# Edits to an antibody Fv against CpcD

The target is CpcD from Cyanobacteriota: MTHTYTPDSYRPYIIVASFPGQLPRAICRLYNQIDADDQVRFLQRQVGQGSFFVVFDPPQVLSEQK

The starting Fv, with each chain numbered sequentially: VH: EVQLVQSGAEVKKPGASVKVSCKASGYTSNILFLHWVRQAPGQGLEWIGGIFLPSGVGKYRQKFQGRVTMTADTSTSTVYMELSSLRSEDTAVYYCARGGFDDSSGNRLRYLDVWGQGTLVTVSS VL: DVQVTQSPSSLSASVGDRVTITCRSSQSLLNSIGKNDLSWYLHKPGKAPQLLIYEGSNRASGVPDRFSGSGSGTDFTLTISSLQPEDFATYYCMQMYDIPSTFGQGTKVEIK

Predicted starting complex, target first:
């Protein structure tokens, strides 16, 4: 069994990065949207290349709606 | 946990270059930025620069611009800092440090929470 | 560039004393979500720096309760409520609001 530092952490907000010549990819997950939005603004300012945005990807839920 | 282990001490002559490594182990997916900080004898801490690992883009303090390059090898989880045109004033302990991580919220990038042990670089004629 | 300046540069105190170190930034470190991008570190010779306080006032994991951070915007304070023998060190504030990140010049705390 592999014990990870945050195996059960609820972090549904993904920061996705798109770098020149590469497919978009997830770079980290965060717990709340306000922090995610702030980190996107910080990354855009500090990295200076590529684009960043937040995707909401909550844990899989057994759907009762289908 | 994440650990940062740096390469050993170096002795260099003025005008030479040094390349210090910082190898991350443990839960390495929590590292987006790796920073380099130095302390010369009798001086305070000085931020040199940082590298954004997903892109490999380095950003450096202006006084080091043109003399420092930061690179990453993602296959070995290792970051390198190379400092060229060494002077006696570059004698210092060099530290790598990661941008902070909070396990309840995910990444927090604006503090340095895990540090390498330091690498002494001595520049003398 | 954002500059941070510490005061005092050094101080001497006795075990049990309350110690206060200030850090002033050349511009506000309060980000758009109301958090301060200011951190405090302890550094002893021969050891790596240790994070004490992040985001102006949050104590890092494993840091004793006697350490506290306060302030917002441009003015920040690190307080050691009751100085212990192991607190003999140099303390640094650091801003990471903008590149280049910058440290204060440091405050050396010496125990009488």
């Amino acid at each position: 069994m592999t014990h990870t530092y945050t195996p059960d952490s609820y972090r549904p907000y993904i920061i996705v990065a798109s770098f020149p010549g590469q497919l978009p990819r997830a770079i980290c997950r965060l717990y709340n949207q306000i922090d995610a939005d702030d980190q996107v603004r910080f990354l855009q300012r500090q990295v200076g290349q590529g684009s960043f945005f937040v995707v909401f990807d909550p844990p899989q839920v057994l759907s009762e709606q289908k | 946990e994440v650990q940062l282990v740096q390469s050993g001490a170096e002795v260099k002559k003025p005008g030479a270059s040094v390349k210090v490594s910082c190898k991350a182990s443990g839960y390495t997916s929590n590292i987006l930025f790796l920073h380099w900080v130095r302390q010369a004898p009798g001086q305070g801490l000085e931020w040199i620069g940082g590298i954004f690992l997903p892109s490999g883009v380095g950003k450096y303090r202006q006084k080091f611009q043109g003399r420092v390059t930061m690179t990453a090898d993602t296959s070995t989880s290792t970051v390198y800092m190379e400092l060229s045109s060494l002077r006696s004033e570059d004698t210092a302990v060099y530290y790598c440090a990661r941008g902070g991580f909070d396990d309840s919220s995910g990444n927090r990038l604006r503090y340095l929470d895990v540090w390498g042990q330091g690498t002494l670089v001595t520049v003398s004629s | 560039d954002v500059q941070v300046t510490q005061s005092p540069s050094s101080l001497s105190a006795s075990v049990g004393d309350r110690v206060t170190i200030t850090c002033r930034s050349s511009q506000s470190l309060l980000n758009s979500i109301g958090k301060n991008d200011l951190s405090w570190y302890l550094h002893k010779p021969g050891k790596a720096p240790q994070l004490l306080i992040y985001e102006g006032s949050n104590r890092a994991s494993g840091v004793p309760d006697r350490f506290s951070g306060s302030g917002s915007g441009t003015d920040f304070t690190l307080t050691i409520s009751s100085l212990q023998p192991e607190d003999f060190a140099t303390y640094y504030c650091m801003q990471m609001y903008d590149i280049p990140s910058t440290f204060g010049q440091g405050t050396k705390v010496e125990i009488k």

Every structure and every effect on binding here is a computed prediction, not a measurement.

## Heavy-chain F to L at position 52

Let's talk about F to L at heavy-chain position 52: it is predicted to hurt binding relative to the starting design. This CDR-H2 phenylalanine rests against a hydrophobic cluster of target F19, L43, V47 and F52. The leucine candidate has no reliable modelled pose, so its contacts are unknown, but a smaller side chain plausibly covers less of the cluster.

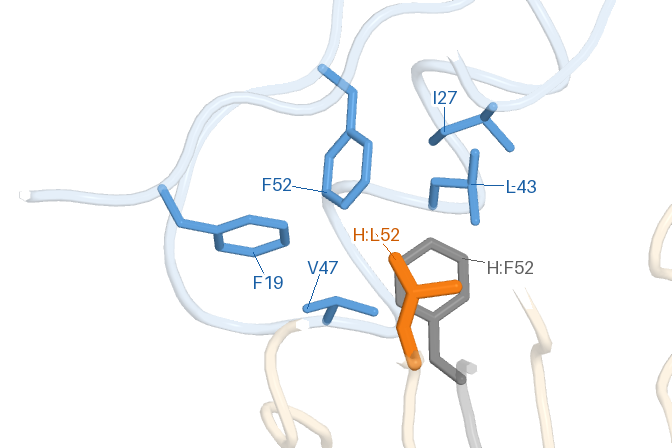
Heavy-chain F to L at position 52, with the old side chain gray, the new one orange and target F19, I27, L43, V47 and F52 blue. Here and below, any dashes link polar atoms that lie close in one sampled model; the text goes by what most predictions agree on, which may be fewer bonds.

## Heavy-chain F to R at position 52 and light-chain I to L at position 33

Checked in silico, F to R at heavy-chain position 52 with I to L at light-chain position 33 looks like a large downgrade from the start. Light-chain I33, in CDR-L1, lies against target I34 and D38, and neither replacement can be placed with confidence. Putting arginine's charge into the hydrophobic cluster is probably costly, though the two edits cannot be separated.

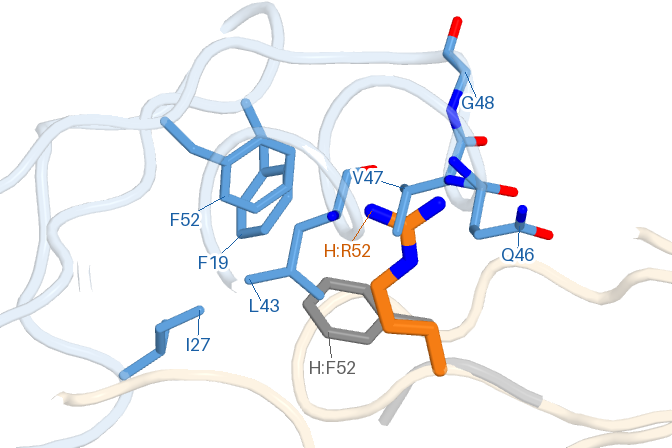
Heavy-chain F to R at position 52, overlaid on the earlier pose, with target F19, I27, L43, Q46, V47, G48 and F52.

## Heavy-chain P to I at position 54 and light-chain Y to L at position 97

The candidate with P to I at heavy-chain position 54 and Y to L at light-chain position 97 is predicted to bind far more weakly than the start. The CDR-H2 proline touches target F19 and I27 and has a backbone hydrogen bond to R25, while the CDR-L3 tyrosine has one to target R45. The new pose is uncertain. Losing proline's rigidity may unsettle its loop, but either edit could be responsible.

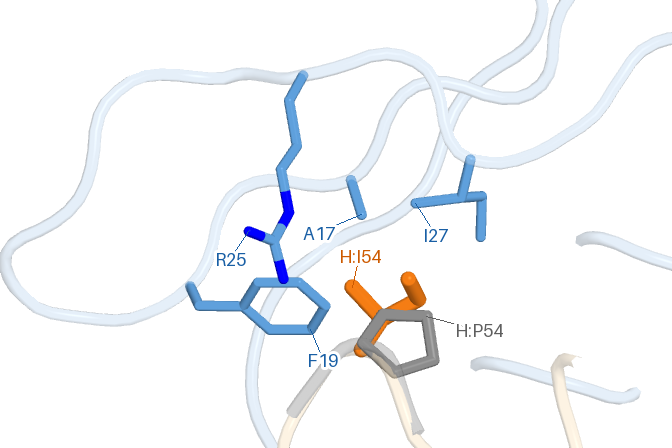
Heavy-chain P to I at position 54, overlaid on the earlier pose, with target A17, F19, R25 and I27.

## Light-chain D to I at position 98

Consider D to I at light-chain position 98, which hurts predicted binding. The CDR-L3 aspartate forms a salt bridge with target R45 and a hydrogen bond to Q46. An isoleucine side chain can make neither, which may explain the loss, although there is no dependable pose to confirm it.

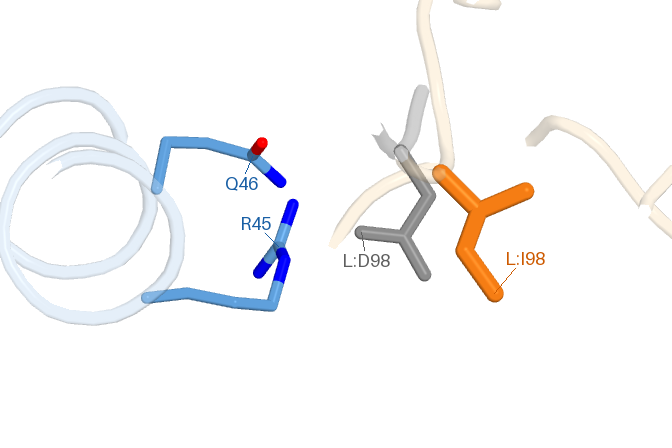
Light-chain D to I at position 98, overlaid on the earlier pose, with target R45 and Q46.

## Heavy-chain F to T at position 52

In silico, F to T at heavy-chain position 52 looks like a downgrade. The ring that meets the target's hydrophobic cluster gives way to a small polar side chain, whose placement is unclear. Together with the leucine candidate, this suggests that the site prefers a broad aromatic surface.

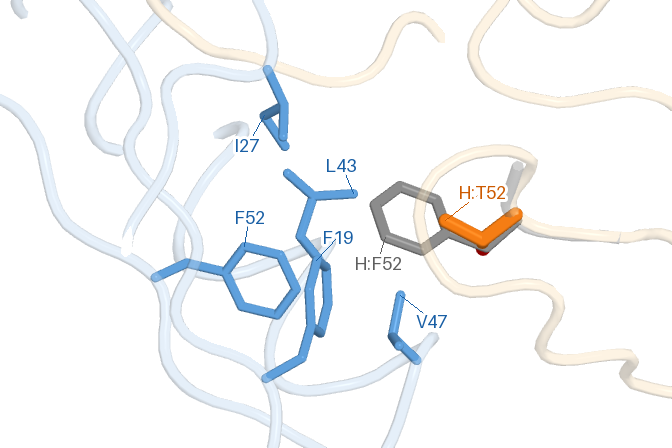
Heavy-chain F to T at position 52, overlaid on the earlier pose, with target F19, I27, L43, V47 and F52.

## Heavy-chain L to R at position 109

The candidate with L to R at heavy-chain position 109 is a weaker predicted binder than the start, which is still the best design so far. The CDR-H3 leucine leans on Q39, F42 and L43 of the target helix. Arginine's contacts cannot be read reliably, but its charge is likely a poor match for this largely nonpolar patch.

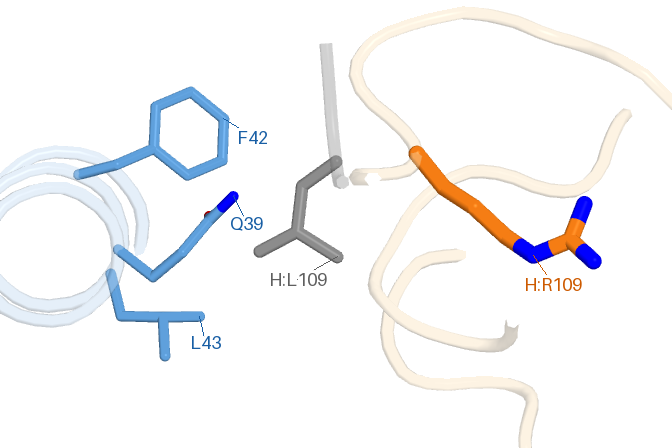
Heavy-chain L to R at position 109, with target Q39, F42 and L43.

## Heavy-chain N to R at position 107

Let's talk about N to R at heavy-chain position 107: it leaves predicted binding about the same. The CDR-H3 asparagine has a backbone hydrogen bond to target Q39, whereas arginine only grazes that residue. Heavy-chain F33 gains contact with target Q46 and V47, and heavy-chain V57 with V47. Meanwhile heavy-chain L32 loses target C28, and heavy-chain L109 loses target Q39 and F42. These shifts seem to cancel, and the edit is not kept.

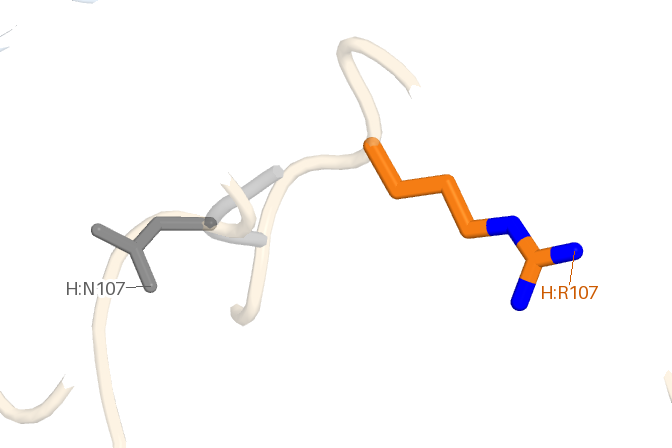
Heavy-chain N to R at position 107, with the old binder overlaid on the new pose and no target residue near enough to draw.

## Light-chain I to S at position 99

Checked in silico, I to S at light-chain position 99 looks like an upgrade. Both side chains touch target Q46 from CDR-L3, so the local contact does not explain the gain. Elsewhere, heavy-chain F33 picks up target Q46 and V47, and heavy-chain F52 reaches target I27. Heavy-chain L32, S105 and L109 lose their respective contacts with target C28, Y31 and Q39. The smaller residue may let the Fv settle differently, and this candidate becomes the best design so far.

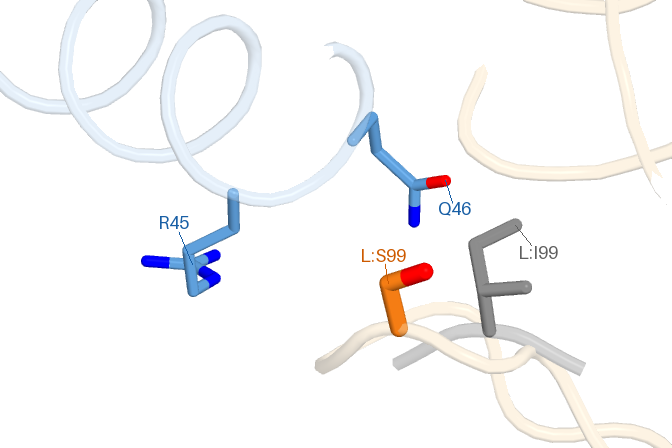
Light-chain I to S at position 99, with target R45 and Q46.

## Heavy-chain R to W at position 110 and light-chain M to W at position 96

The candidate with R to W at heavy-chain position 110 and M to W at light-chain position 96 is predicted to bind more weakly than the best design so far. The CDR-H3 arginine makes a salt bridge with target D38, hydrogen bonds to the D38 backbone and to Q39, and lies against F42, though close to the like charge of R45. Tryptophan covers target Q39, F42 and L43 but gives up the polar bonds, a plausible cause that this pair does not isolate. Light-chain position 96 only brushes target F42 and Q46 with either side chain.

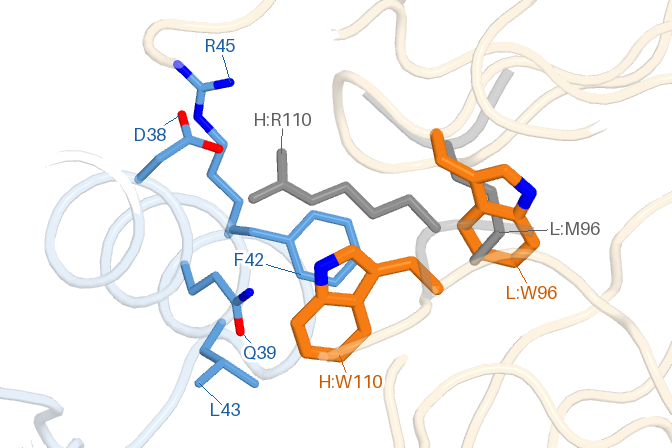
Heavy-chain R to W at position 110 and light-chain M to W at position 96, with target D38, Q39, F42, L43 and R45.

## Heavy-chain D to Y at position 102

Consider D to Y at heavy-chain position 102, which sharply hurts predicted binding. The CDR-H3 aspartate has no consistent contact with the target, and the tyrosine candidate has no trustworthy pose, so contacts do not explain the drop. The loop, with its present sequence, may not accommodate the ring.

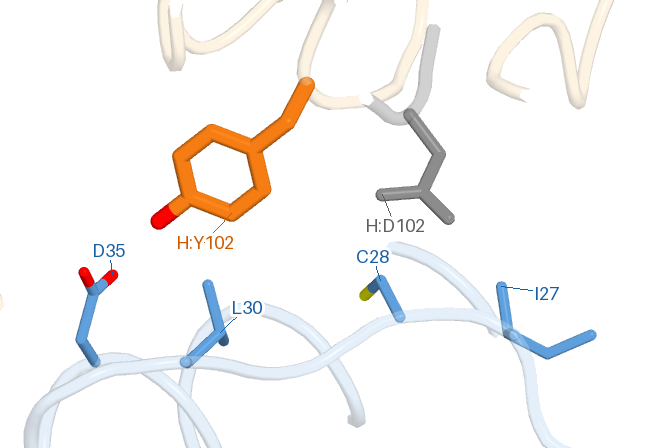
Heavy-chain D to Y at position 102, overlaid on the earlier pose, with target I27, C28, L30 and D35.

## Heavy-chain S to H at position 55 and D to M at position 102

In silico, heavy-chain S to H at position 55 with D to M at position 102 looks like a wash. In CDR-H2, serine touches only target F19, while histidine also reaches A17 and R25. Methionine adds a contact with target C28, but heavy-chain D103 loses a backbone hydrogen bond to target R11. That loss may offset the extra packing, and neither edit is kept.

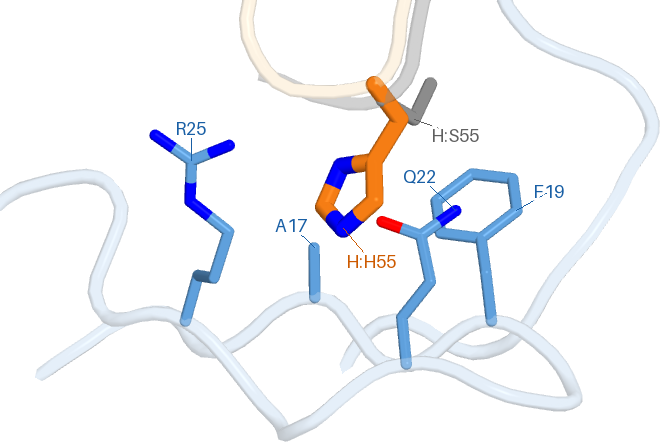
Heavy-chain S to H at position 55, with target A17, F19, Q22 and R25.

## Heavy-chain S to F at position 55

The candidate with S to F at heavy-chain position 55 is a stronger predicted binder than the best design so far. Where serine meets only target F19, phenylalanine spreads across A17, F19, Q22 and R25. The large nonpolar ring seems to bury enough surface to outweigh a lost contact between heavy-chain V57 and target V47. The edit is carried forward alongside light-chain S99.

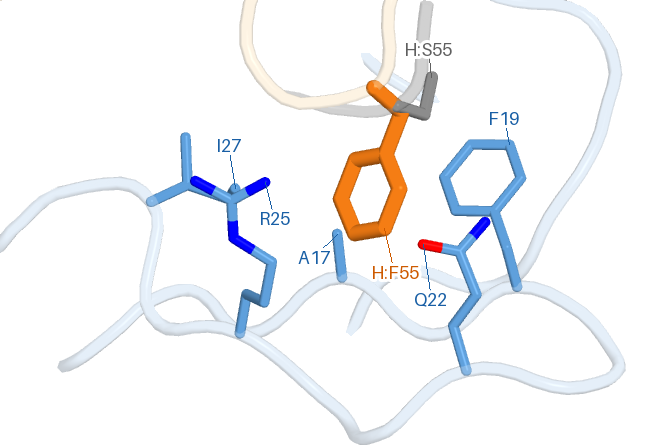
Heavy-chain S to F at position 55, with target A17, F19, Q22, R25 and I27.

## Heavy-chain D to Y at position 102 and R to L at position 108

Let's talk about heavy-chain D to Y at position 102 with R to L at position 108: the pair is predicted to help binding. Unlike the aspartate, tyrosine lies against target I27, C28 and Q39, and hydrogen bonds to Q39. Leucine gives up arginine's salt bridges with target D35 and D38, keeps contact with Q39 and adds F42. Heavy-chain S104 and G106 gain backbone hydrogen bonds to target R11 and Q39, respectively, although heavy-chain R110 loses its bond to the backbone of target D38.

The same tyrosine fares very poorly as a single edit, so its value depends on context. Leucine may let CDR-H3 seat the ring, but it is never tested alone, and heavy-chain F55 is now present too. Both edits join the best design so far.

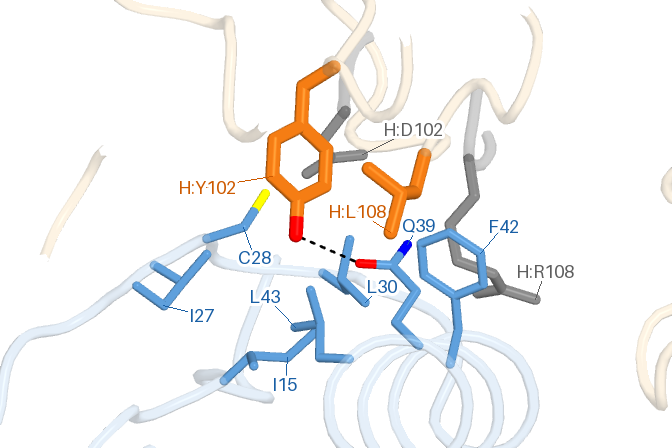
Heavy-chain R to L at position 108 and D to Y at position 102, with target I15, I27, C28, L30, Q39, F42 and L43.

## Heavy-chain L to Y at position 108

Checked in silico, L to Y at heavy-chain position 108 looks like a large downgrade. Tyrosine keeps leucine's contact with target Q39 but not with F42. Heavy-chain Y102 and G106 also lose their hydrogen bonds to target Q39, which suggests that the bulkier side chain disturbs the fit of the surrounding loop.

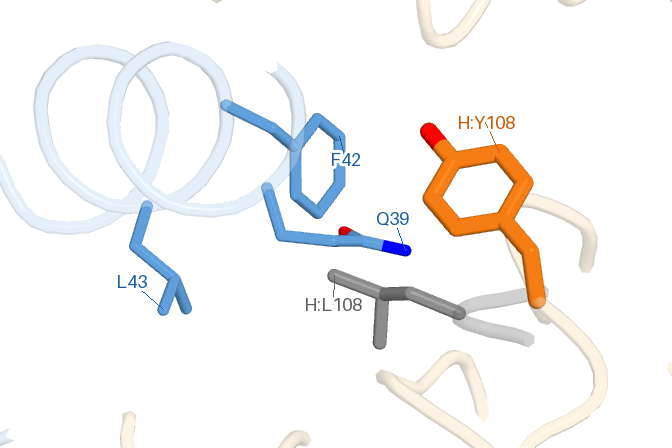
Heavy-chain L to Y at position 108, with target Q39, F42 and L43.

## Heavy-chain L to F at position 108 and R to H at position 110

The candidate with heavy-chain L to F at position 108 and R to H at position 110 is predicted to bind far more weakly than the best design so far. Phenylalanine retains target Q39 and F42, and histidine retains F42, but the salt bridge with target D38 disappears. Heavy-chain G106 loses its hydrogen bond to target Q39, and light-chain M96 comes away from target F42. Both the added bulk and the missing charge may contribute.

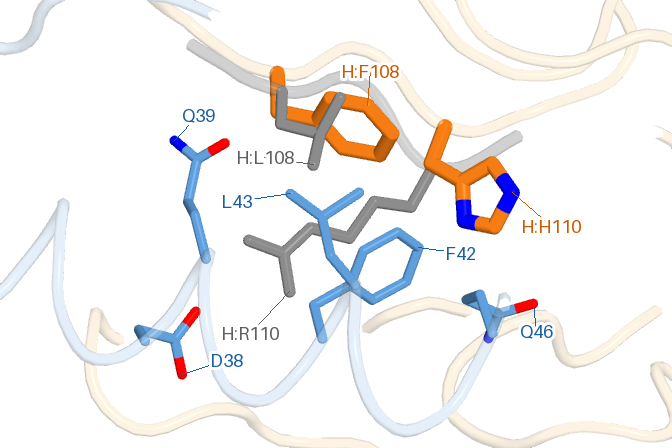
Heavy-chain L to F at position 108 and R to H at position 110, with target D38, Q39, F42, L43 and Q46.

## Heavy-chain R to G at position 110

Consider R to G at heavy-chain position 110, which hurts predicted binding. Glycine loses the salt bridge with target D38 and hardly reaches F42. New contacts, including heavy-chain L108 with target L43 and light-chain I33 with target D38, do not make up the difference. Arginine's interactions appear to outweigh any repulsion from target R45, and it stays.

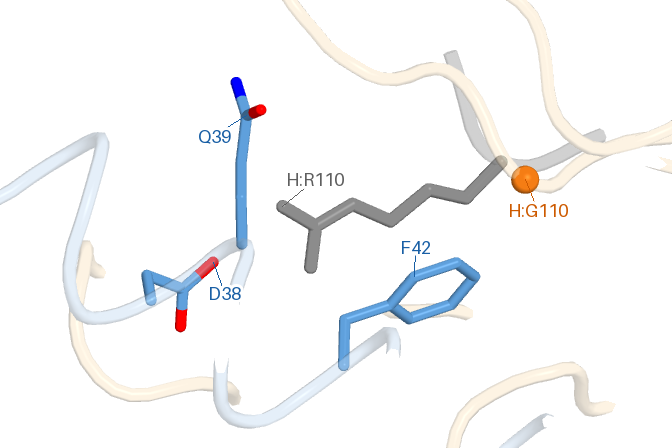
Heavy-chain R to G at position 110, with target D38, Q39 and F42.

## The best design and what the predictions favor

The best design overall combines light-chain I to S at position 99 with heavy-chain S to F at position 55, D to Y at position 102 and R to L at position 108. It is predicted to bind far better than the start, and its interface is modelled with confidence.

Its sequence: VH: EVQLVQSGAEVKKPGASVKVSCKASGYTSNILFLHWVRQAPGQGLEWIGGIFLPFGVGKYRQKFQGRVTMTADTSTSTVYMELSSLRSEDTAVYYCARGGFYDSSGNLLRYLDVWGQGTLVTVSS VL: DVQVTQSPSSLSASVGDRVTITCRSSQSLLNSIGKNDLSWYLHKPGKAPQLLIYEGSNRASGVPDRFSGSGSGTDFTLTISSLQPEDFATYYCMQMYDSPSTFGQGTKVEIK

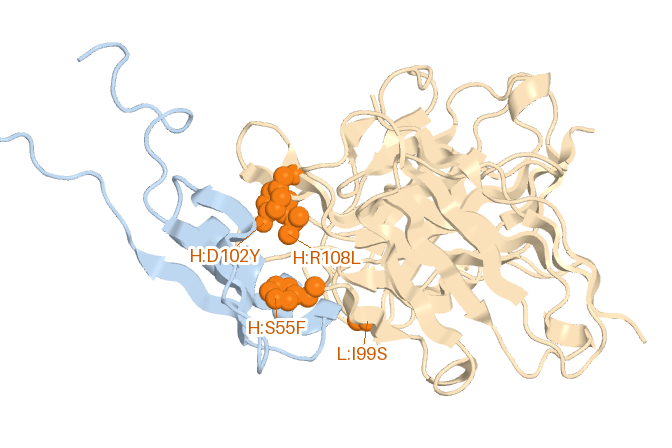
The whole final complex, with the target pale blue, the binder pale orange and the side chains that differ from the start as orange spheres.

Around target F19, the predictions favor phenylalanine at heavy-chain positions 52 and 55. The first also meets target V47 and F52, and the second extends to target A17, Q22 and R25. Heavy-chain P54 between them seems worth keeping, though it is changed only as part of a pair.

Along the target helix, they favor a medium-sized aliphatic residue at heavy-chain position 108 against target Q39 and F42, together with tyrosine at heavy-chain position 102. Heavy-chain position 110 does best with arginine, which both pairs with target D38 and lies against F42. Beside target Q46, a small serine is preferred to isoleucine at light-chain position 99.

The predictions argue against smaller side chains at heavy-chain position 52, aromatic rings at 108, loss of arginine at 110, and tyrosine at 102 without its accompanying edits. Arginine at heavy-chain position 109 and isoleucine at light-chain position 98 are also disfavored in the starting design, although neither position is among the final interface contacts.